# Substitutions in a minibinder against a Bacillales ABM domain-containing protein

The target was an ABM domain-containing protein from Bacillales.

Target sequence: MFIIHAEFQVQVEKEQAFLEEIHPLITASRAESGNVSYDLLKDIEKENLYTMVEVWQDMNAVESHNKSDHFTSFSSRAAEYLAGPLNVKIYEGNERIK

Starting binder sequence: HESLEEELERERKKEFRKIKKEFKEGLEELEEILNRADDDELEEINEEMIILFSEPQTKAINIGGIKEEFKELIKLFDFYYNKLKEKMARQ

Modelled complex:
């Protein structure tokens, strides 16, 4: 399985618009056959810091996601909401307890 | 006489061309490996090529890339990735 952490530093005044824009991305990504999970998490201590935590079955699922209309559409508008650079980390692993 | 907005857009497009060029160079390096690879190496190259694709997309996001530019990255990726998929299909 592949785990992706995408960190968004969201402009304070644009948080609501960001959440509205990213919601269709979340819904469509969860509908992809290779998606295990797709969850947007808010940092409880750092204002307007969000992390998308993604789990994909394999790299073919990641490839399909990166080429999707919902990913491309969000990506082309993401900079409008960001206060700093997007940070992305990719891990490979398996769930140990299950 | 170019406005500030036109100058910033020109510089942004220049940065995108640099991102695309570096991505193409990485894909060409993987293609050279693919041409010499045995069947055991094909899956490793597949993973490396897909991982390589994530970097230019992140960079394009960070410079405010437009939808057409993301489509250019996909088209560039598909050109090299299809060669890999054809070789894998011969197994």
């Amino acid at each position: 399985m592949f785990i992706i952490h995408a960190e968004f530093q969201v402009q304070v005044e644009k948080e609501q618009a960001f959440l509205e824009e990213i919601h269709p991305l979340i819904t469509a990504s969860r509908a992809e056959s290779g998606n295990v999970s797709y969850d947007l998490l808010k940092d409880i201590e750092k204002e307007n810091l969000y992390t998308m935590v993604e789990v994909w079955q394999d790299m073919n699922a990641v490839e399909s996601h990166n080429k999707s209309d919902h990913f491309t559409s969000f990506s082309s508008r993401a900079a409008e909401y960001l206060a700093g650079p997007l940070n992305v980390k990719i891990y490979e692993g398996n769930e140990r307890i299950k | 006489h170019e406005s500030l907005e036109e100058e910033l857009e020109r510089e942004r497009k220049k940065e995108f061309r640099k991102i695309k060029k570096e991505f193409k160079e990485g894909l060409e390096e993987l293609e050279e490996i693919l041409n010499r690879a045995d069947d055991d190496e094909l899956e490793e190259i597949n993973e490396e090529m897909i991982i390589l694709f994530s970097e230019p997309q992140t960079k394009a996001i960070n410079i405010g890339g437009i939808k057409e530019e993301f489509k250019e990255l996909i088209k560039l990726f598909d050109f090299y990735y299809n060669k890999l998929k054809e070789k894998m299909a011969r197994q």

All structures and outcomes below were computed, and none has been confirmed by experiment.

## The central faces of binder helices 2 and 3

Round 1 combined N62D, F70G and I74R. Binder Asn62, in helix 2, had rested against target Pro85 and Leu86 and hydrogen-bonded to the Leu86 backbone. In helix 3, Phe70 had covered target Thr72, Ser75 and Ser76, and Ile74 had met target Lys67. The predicted outcome was a large loss, and no reliable complex emerged. Losing an amide donor, removing an aromatic ring or placing a positive charge beside target Lys67 could each have contributed.

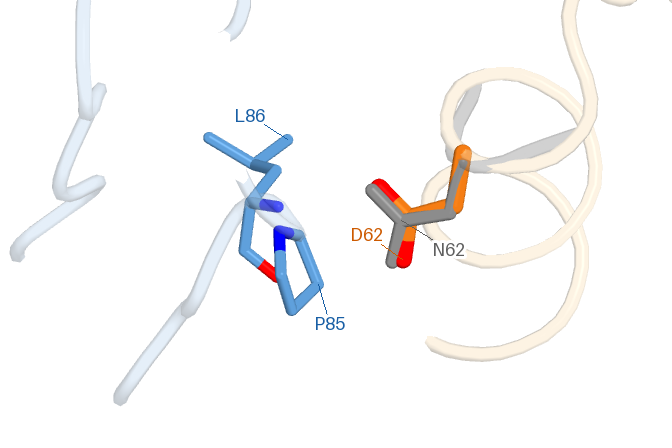
N62D overlaid on the earlier pose near target Pro85 and Leu86, with the old side chain gray, the new one orange and target residues blue. Here and below, any dashes link polar atoms that lie close in one sampled model; a bond that most other predictions lack is treated as absent in the text.

Round 2 introduced T58Q, I61V and N62V into helix 2. Binder Thr58 had grazed target Leu86 and Val88, Ile61 had contacted Ser75 and Leu86, and Asn62 had bonded to the Leu86 backbone. The predicted interaction was severely undermined, and the binder could not be placed reliably. Both variants lacking Asn62 had lost its side-chain hydrogen-bond donor, a plausible but unisolated cause.

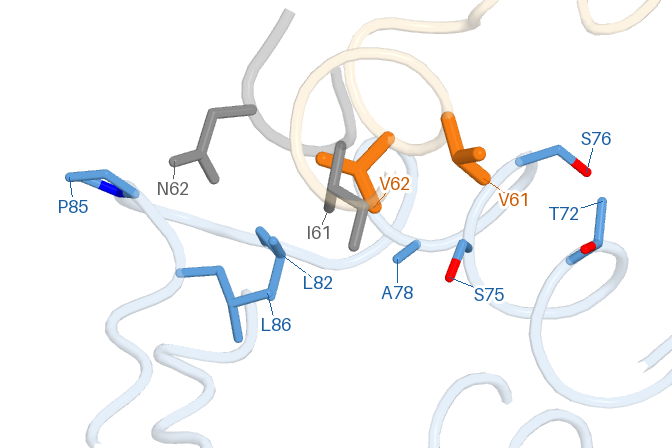
N62V and I61V overlaid on the earlier pose, with target Ser75, Pro85 and Leu86 among the residues drawn.

Round 3 tested I50L, G64T and F77N. Binder Ile50 had lain against target Met59 and Glu63, the loop residue Gly64 had brushed Ala79, and Phe77 had covered Glu63. The target was predicted to be engaged far worse than by the running best, still the starting design. No dependable arrangement was found, perhaps because the loop needed glycine's flexibility or helix 3 needed the ring.

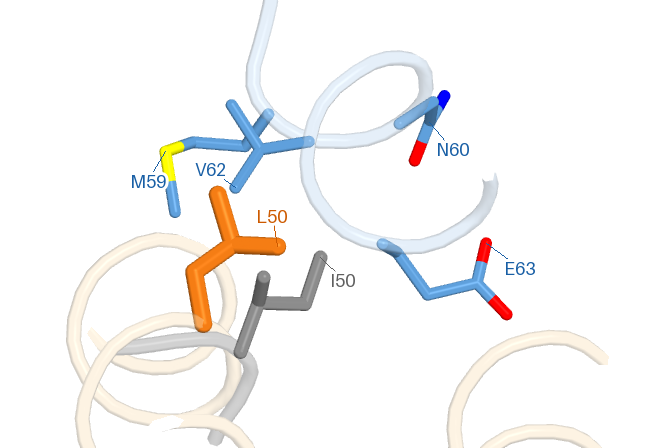
I50L overlaid on the earlier pose beside target Met59, Val62 and Glu63.

Round 4 made I50V, I66L and F70L. Binder Ile50 had contacted target Met59 and Glu63, Ile66 in the loop had skimmed Ser76, and Phe70 had spanned Thr72, Ser75 and Ser76. The computed outcome was a large loss, with no settled binding mode. Smaller side chains at binder positions 50 and 70 may have left gaps at two sites at once.

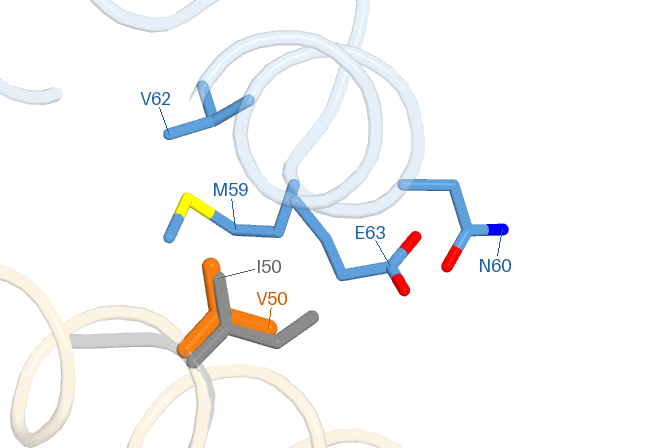
I50V beside target Met59, Asn60, Val62 and Glu63.

## The target helix bearing Met59, Asn60 and Glu63

Round 5 made the single substitution Y81N in helix 3, where binder Tyr81 had hydrogen-bonded to target Asn60 and leaned on Glu63. The predicted interaction was reinforced, and the variant became the running best. Asn81 hydrogen-bonded to target Glu63, and binder Lys85 gained a salt bridge to the same residue. The smaller amide probably suited the carboxylate better and left room for the lysine.

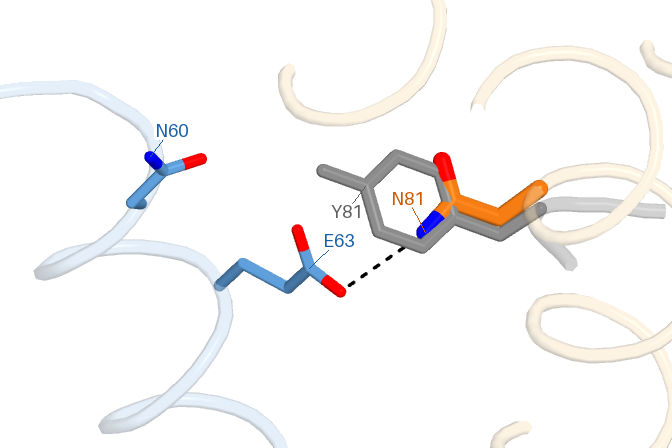
Y81N beside target Asn60 and Glu63.

Round 6 combined K18E, N46R and I61V. Binder Lys18, in helix 1, had made no lasting contact, whereas in helix 2 Asn46 had grazed target Asn60 and Ile61 had met Ser75 and Leu86. Modelled engagement was worse than with the running best, which was retained. The binder adopted a different pose, with Arg46 bonded to the backbone of target Leu82 and Val61 only loosely near Met59, Val62, Asn66 and Ile90. Glu18 made no contact, and the cause of the shift was unclear.

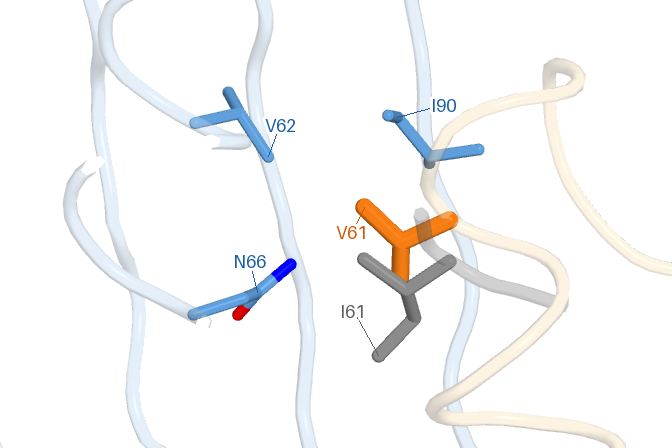
I61V near target Val62, Asn66 and Ile90, with the old binder overlaid on the new pose.

Round 7 placed N46R, E47K and I50L in helix 2. Binder Asn46 had brushed target Asn60, Glu47 had touched Phe2 and Met59 while lying near the like-charged Glu92, and Ile50 had contacted Met59, Val62 and Glu63. The predicted outcome was a large loss. No trustworthy complex formed, so no contacts could explain why adding positive charge near target glutamates had fared so poorly.

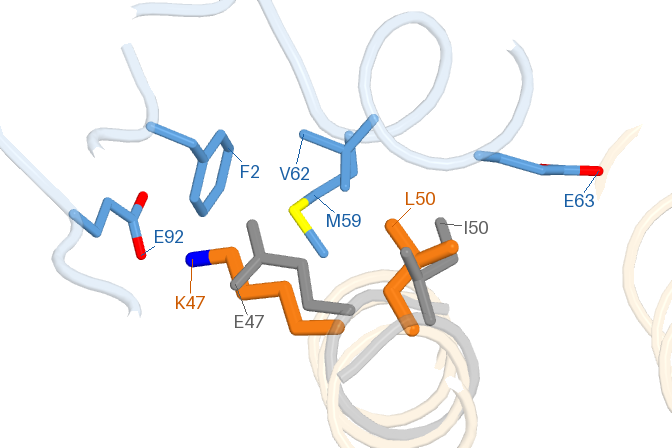
I50L and E47K overlaid on the earlier pose near target Phe2, Met59, Val62, Glu63 and Glu92.

Round 8 tested N46R, S54I and I66K. Binder Asn46 had grazed target Asn60, Ser54 in helix 2 had hydrogen-bonded to Asn66, and Ile66 had skimmed Ser76. The modelled interaction was strengthened, and all three substitutions were carried forward. Arg46 hydrogen-bonded to target Asn60, Ile54 lightly touched Val62, Asn66, Val88 and Ile90, and Lys66 stayed marginally in contact with Ser76. Arginine's reach and isoleucine's fit to a largely nonpolar patch may both have helped, although neither was tested alone.

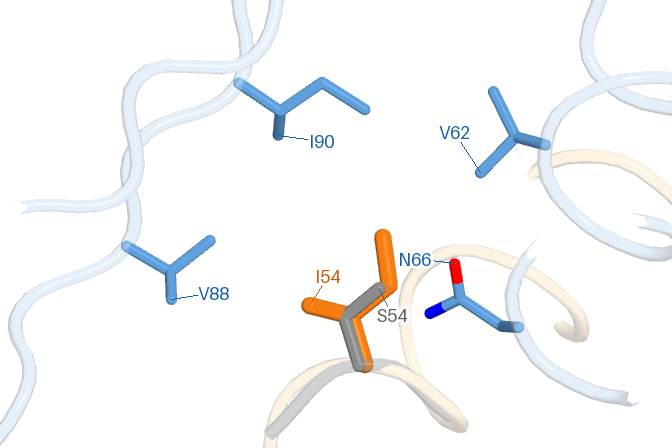
S54I among target Val62, Asn66, Val88 and Ile90.

## Binder helix 2 from target Met59 to Leu86

Round 9 introduced R46E, E47A and I61P. Binder Arg46 had bonded to target Asn60, Glu47 had lain against Met59 near Glu92, and Ile61 had contacted Ser75 and Leu86. The target was predicted to be engaged far worse than by the running best. Glu46 rested on target Met59, Ala47 lost contact, and Pro61 merely brushed Ser75, Ala78 and Ala79. Binder Ile50, Ile51 and Gln57 also lost contacts, suggesting that proline had distorted the helix or that the charge reversal had displaced it.

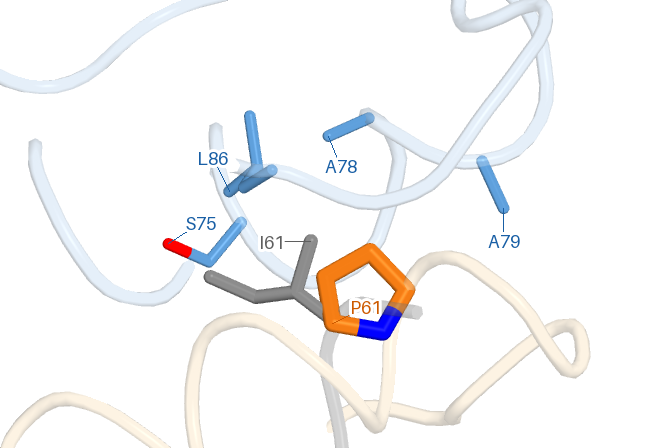
I61P near target Ser75, Ala78, Ala79 and Leu86.

Round 10 combined E47K, I50L and I61V. Binder Glu47 had touched target Met59 near Glu92, Ile50 had contacted Met59, Val62 and Glu63, and Ile61 had met Ser75 and Leu86. The computed outcome was an improvement, giving a new running best. Lys47 formed a salt bridge with target Glu92 while still touching Met59, and Leu50 and Val61 kept their predecessors' partners. Binder Arg46 gained contact with target Met59 as Ile51 lost it, and binder Lys67 paired with target Asp69.

Exchanging repulsion for attraction at target Glu92 was an appealing explanation. However, binder Arg46, Lys47 and Leu50 had also been present together in round 7, so their value apparently depended on Ile54, Val61 or Lys66.

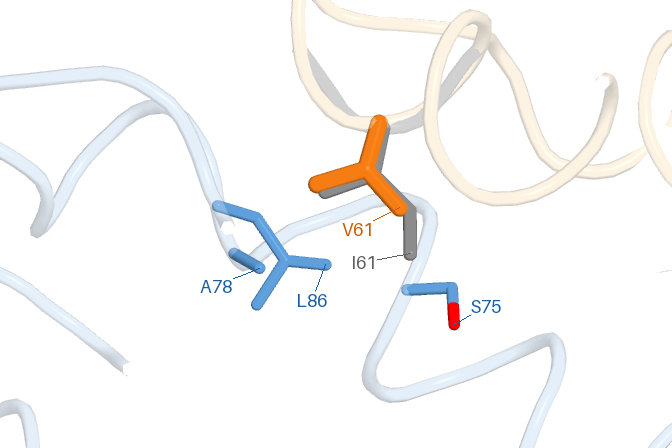
I61V beside target Ser75, Ala78 and Leu86.

## The interface rim and the surroundings of target Glu63

Round 11 made E11I, D40E and E43N. Binder Glu11 in helix 1 and Asp40 in helix 2 had made no persistent contact, and Glu43 had grazed target Met59. The predicted interaction was essentially undisturbed, and the running best was kept. Asn43 still grazed target Met59 while the other two remained out of contact, consistent with all three positions being peripheral.

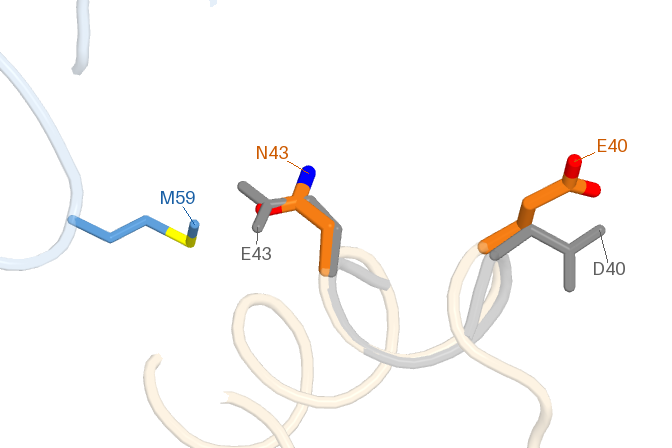
E43N and D40E, drawn with target Met59.

Round 12 tested E43D, N81R and K85A. Binder Glu43 had brushed target Met59, while Asn81 and Lys85 had held Glu63 through a hydrogen bond and a salt bridge. The target was predicted to be engaged about as well as by the running best, which stood. Asp43 remained marginal and Ala85 made no contact, but Arg81 lay along target Glu63 and formed a salt bridge with it. Binder Asp78 was also no longer close to that like charge. The arginine probably compensated for the missing lysine.

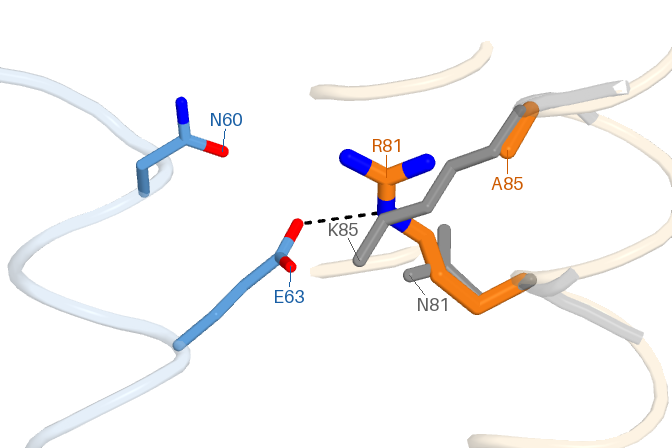
N81R and K85A near target Asn60 and Glu63.

Round 13 introduced K47M, G64V and K85H. Binder Lys47 had touched target Met59 and paired with Glu92, Gly64 had skimmed Ala79, and Lys85 had paired with Glu63. The predicted outcome was a large loss. Met47 turned to target Phe2, Val64 pressed against Ala79, His85 lost contact, and binder Gln57 shifted its packing from target Phe71 to Asn66. Two salt bridges had gone without replacement, which probably mattered, though valine may also have strained the loop.

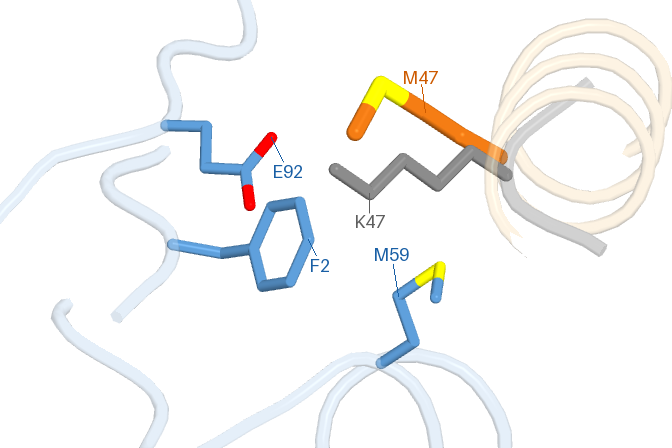
K47M near target Phe2, Met59 and Glu92.

Round 14 tested K18E alone, at a helix 1 position with no lasting target contact. The computed interaction was effectively unaltered, and the substitution was not kept. Glu18 likewise stayed clear of the target, suggesting that this charge reversal alone had not caused the shift in round 6.

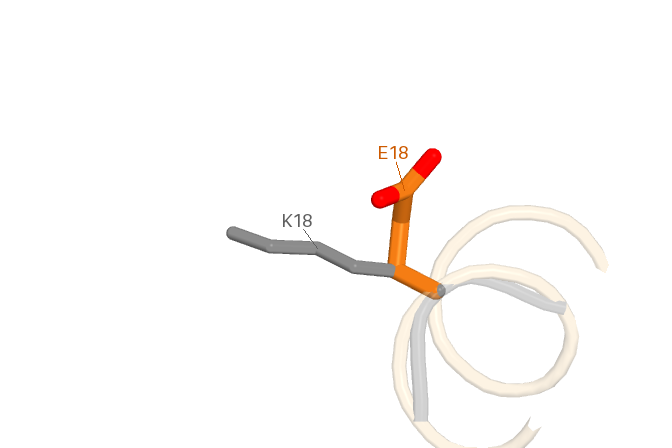
K18E, with no target residue close enough to be drawn.

Round 15 restored starting residues through L50I, V61I and N81Y. Binder Leu50 had contacted target Met59, Val62 and Glu63, Val61 had met Ser75 and Leu86, and Asn81 had bonded to Glu63. Predicted engagement was far worse than with the running best. Ile50 moved to target Ala79, Gly84 and Pro85, Ile61 loosely approached Met59, Val62, Val88 and Ile90, and Tyr81 grazed Ala83 and Gly84. Binder Arg46 lost target Met59 and its salt bridge to Glu63, and Phe53 lost target Lys67. The binder had evidently repositioned, suggesting that the original residues fitted poorly with the intervening substitutions.

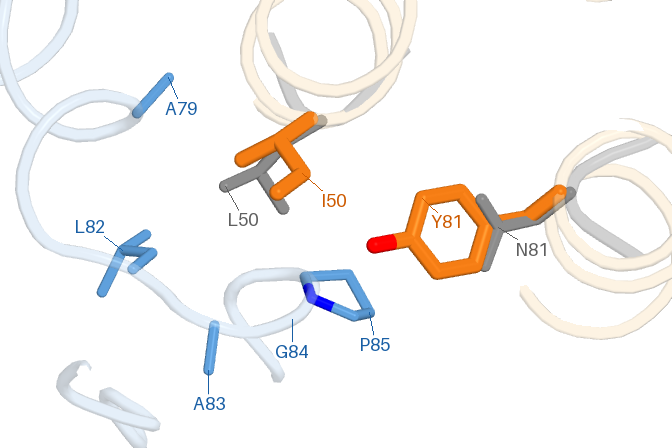
L50I and N81Y near target Ala79, Ala83, Gly84 and Pro85, with the old binder overlaid on the new pose.

Round 16 made F79Y in helix 3, where binder Phe79 had no regular target partner. The predicted outcome was no appreciable change, and the running best was kept. Tyr79 also stayed out of contact, so its hydroxyl presumably had nothing to add.

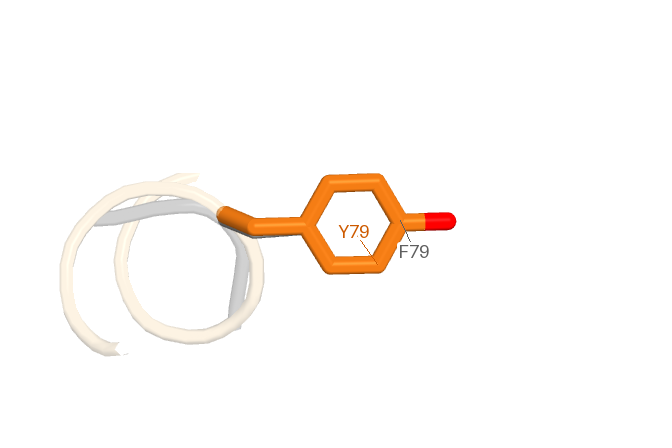
F79Y, with no target residue near enough to be shown.

## The final design and the target's preferences

The best design overall came from round 10 and carried N46R, E47K, I50L, S54I, I61V, I66K and Y81N. It was predicted to engage the target far better than the starting design, through a confidently modelled interface.

Final binder sequence: HESLEEELERERKKEFRKIKKEFKEGLEELEEILNRADDDELEEIRKEMLILFIEPQTKAVNIGGKKEEFKELIKLFDFYNNKLKEKMARQ

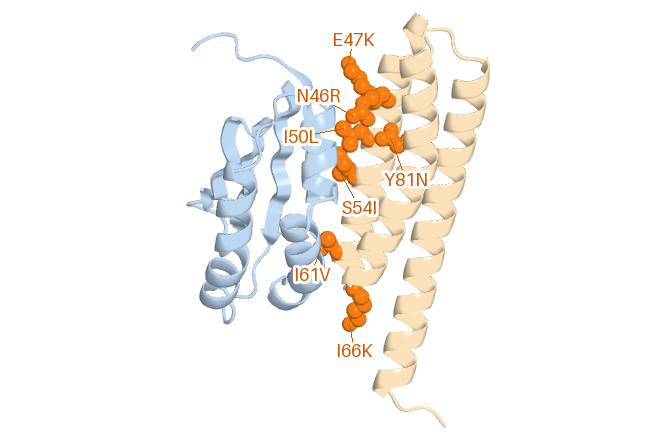
The whole final complex, with the target pale blue, the binder pale orange and side chains differing from the start as orange spheres.

The predictions favored positive charges and hydrogen-bond donors facing the target's acidic residues. Binder Arg46, Asn81 and Lys85 surrounded target Glu63, with Arg81 and Ala85 a comparable alternative. Binder Lys47 paired with target Glu92, and binder Lys67 with target Asp69.

Between these sites, the models favored aliphatic side chains on helix 2: Leu50 against target Met59 and Val62, Ile54 near Val88 and Ile90, and Val61 against Ser75 and Leu86. Binder Phe53, Phe70, Ile74 and Phe77 supplied further nonpolar cover, and the amides of Gln57 and Asn62 bonded to the target backbone at Asn66 and Leu86. Binder positions 11, 18, 40, 43 and 79 tolerated the substitutions tried.

The predictions argued against a bulky tyrosine at binder position 81, proline at 61, uncompensated loss of salt bridges, and replacement of Asn62, Gly64, Phe70, Ile74 or Phe77. Most of this evidence came from combined substitutions, and the same residues could fare very differently depending on the rest of the binder.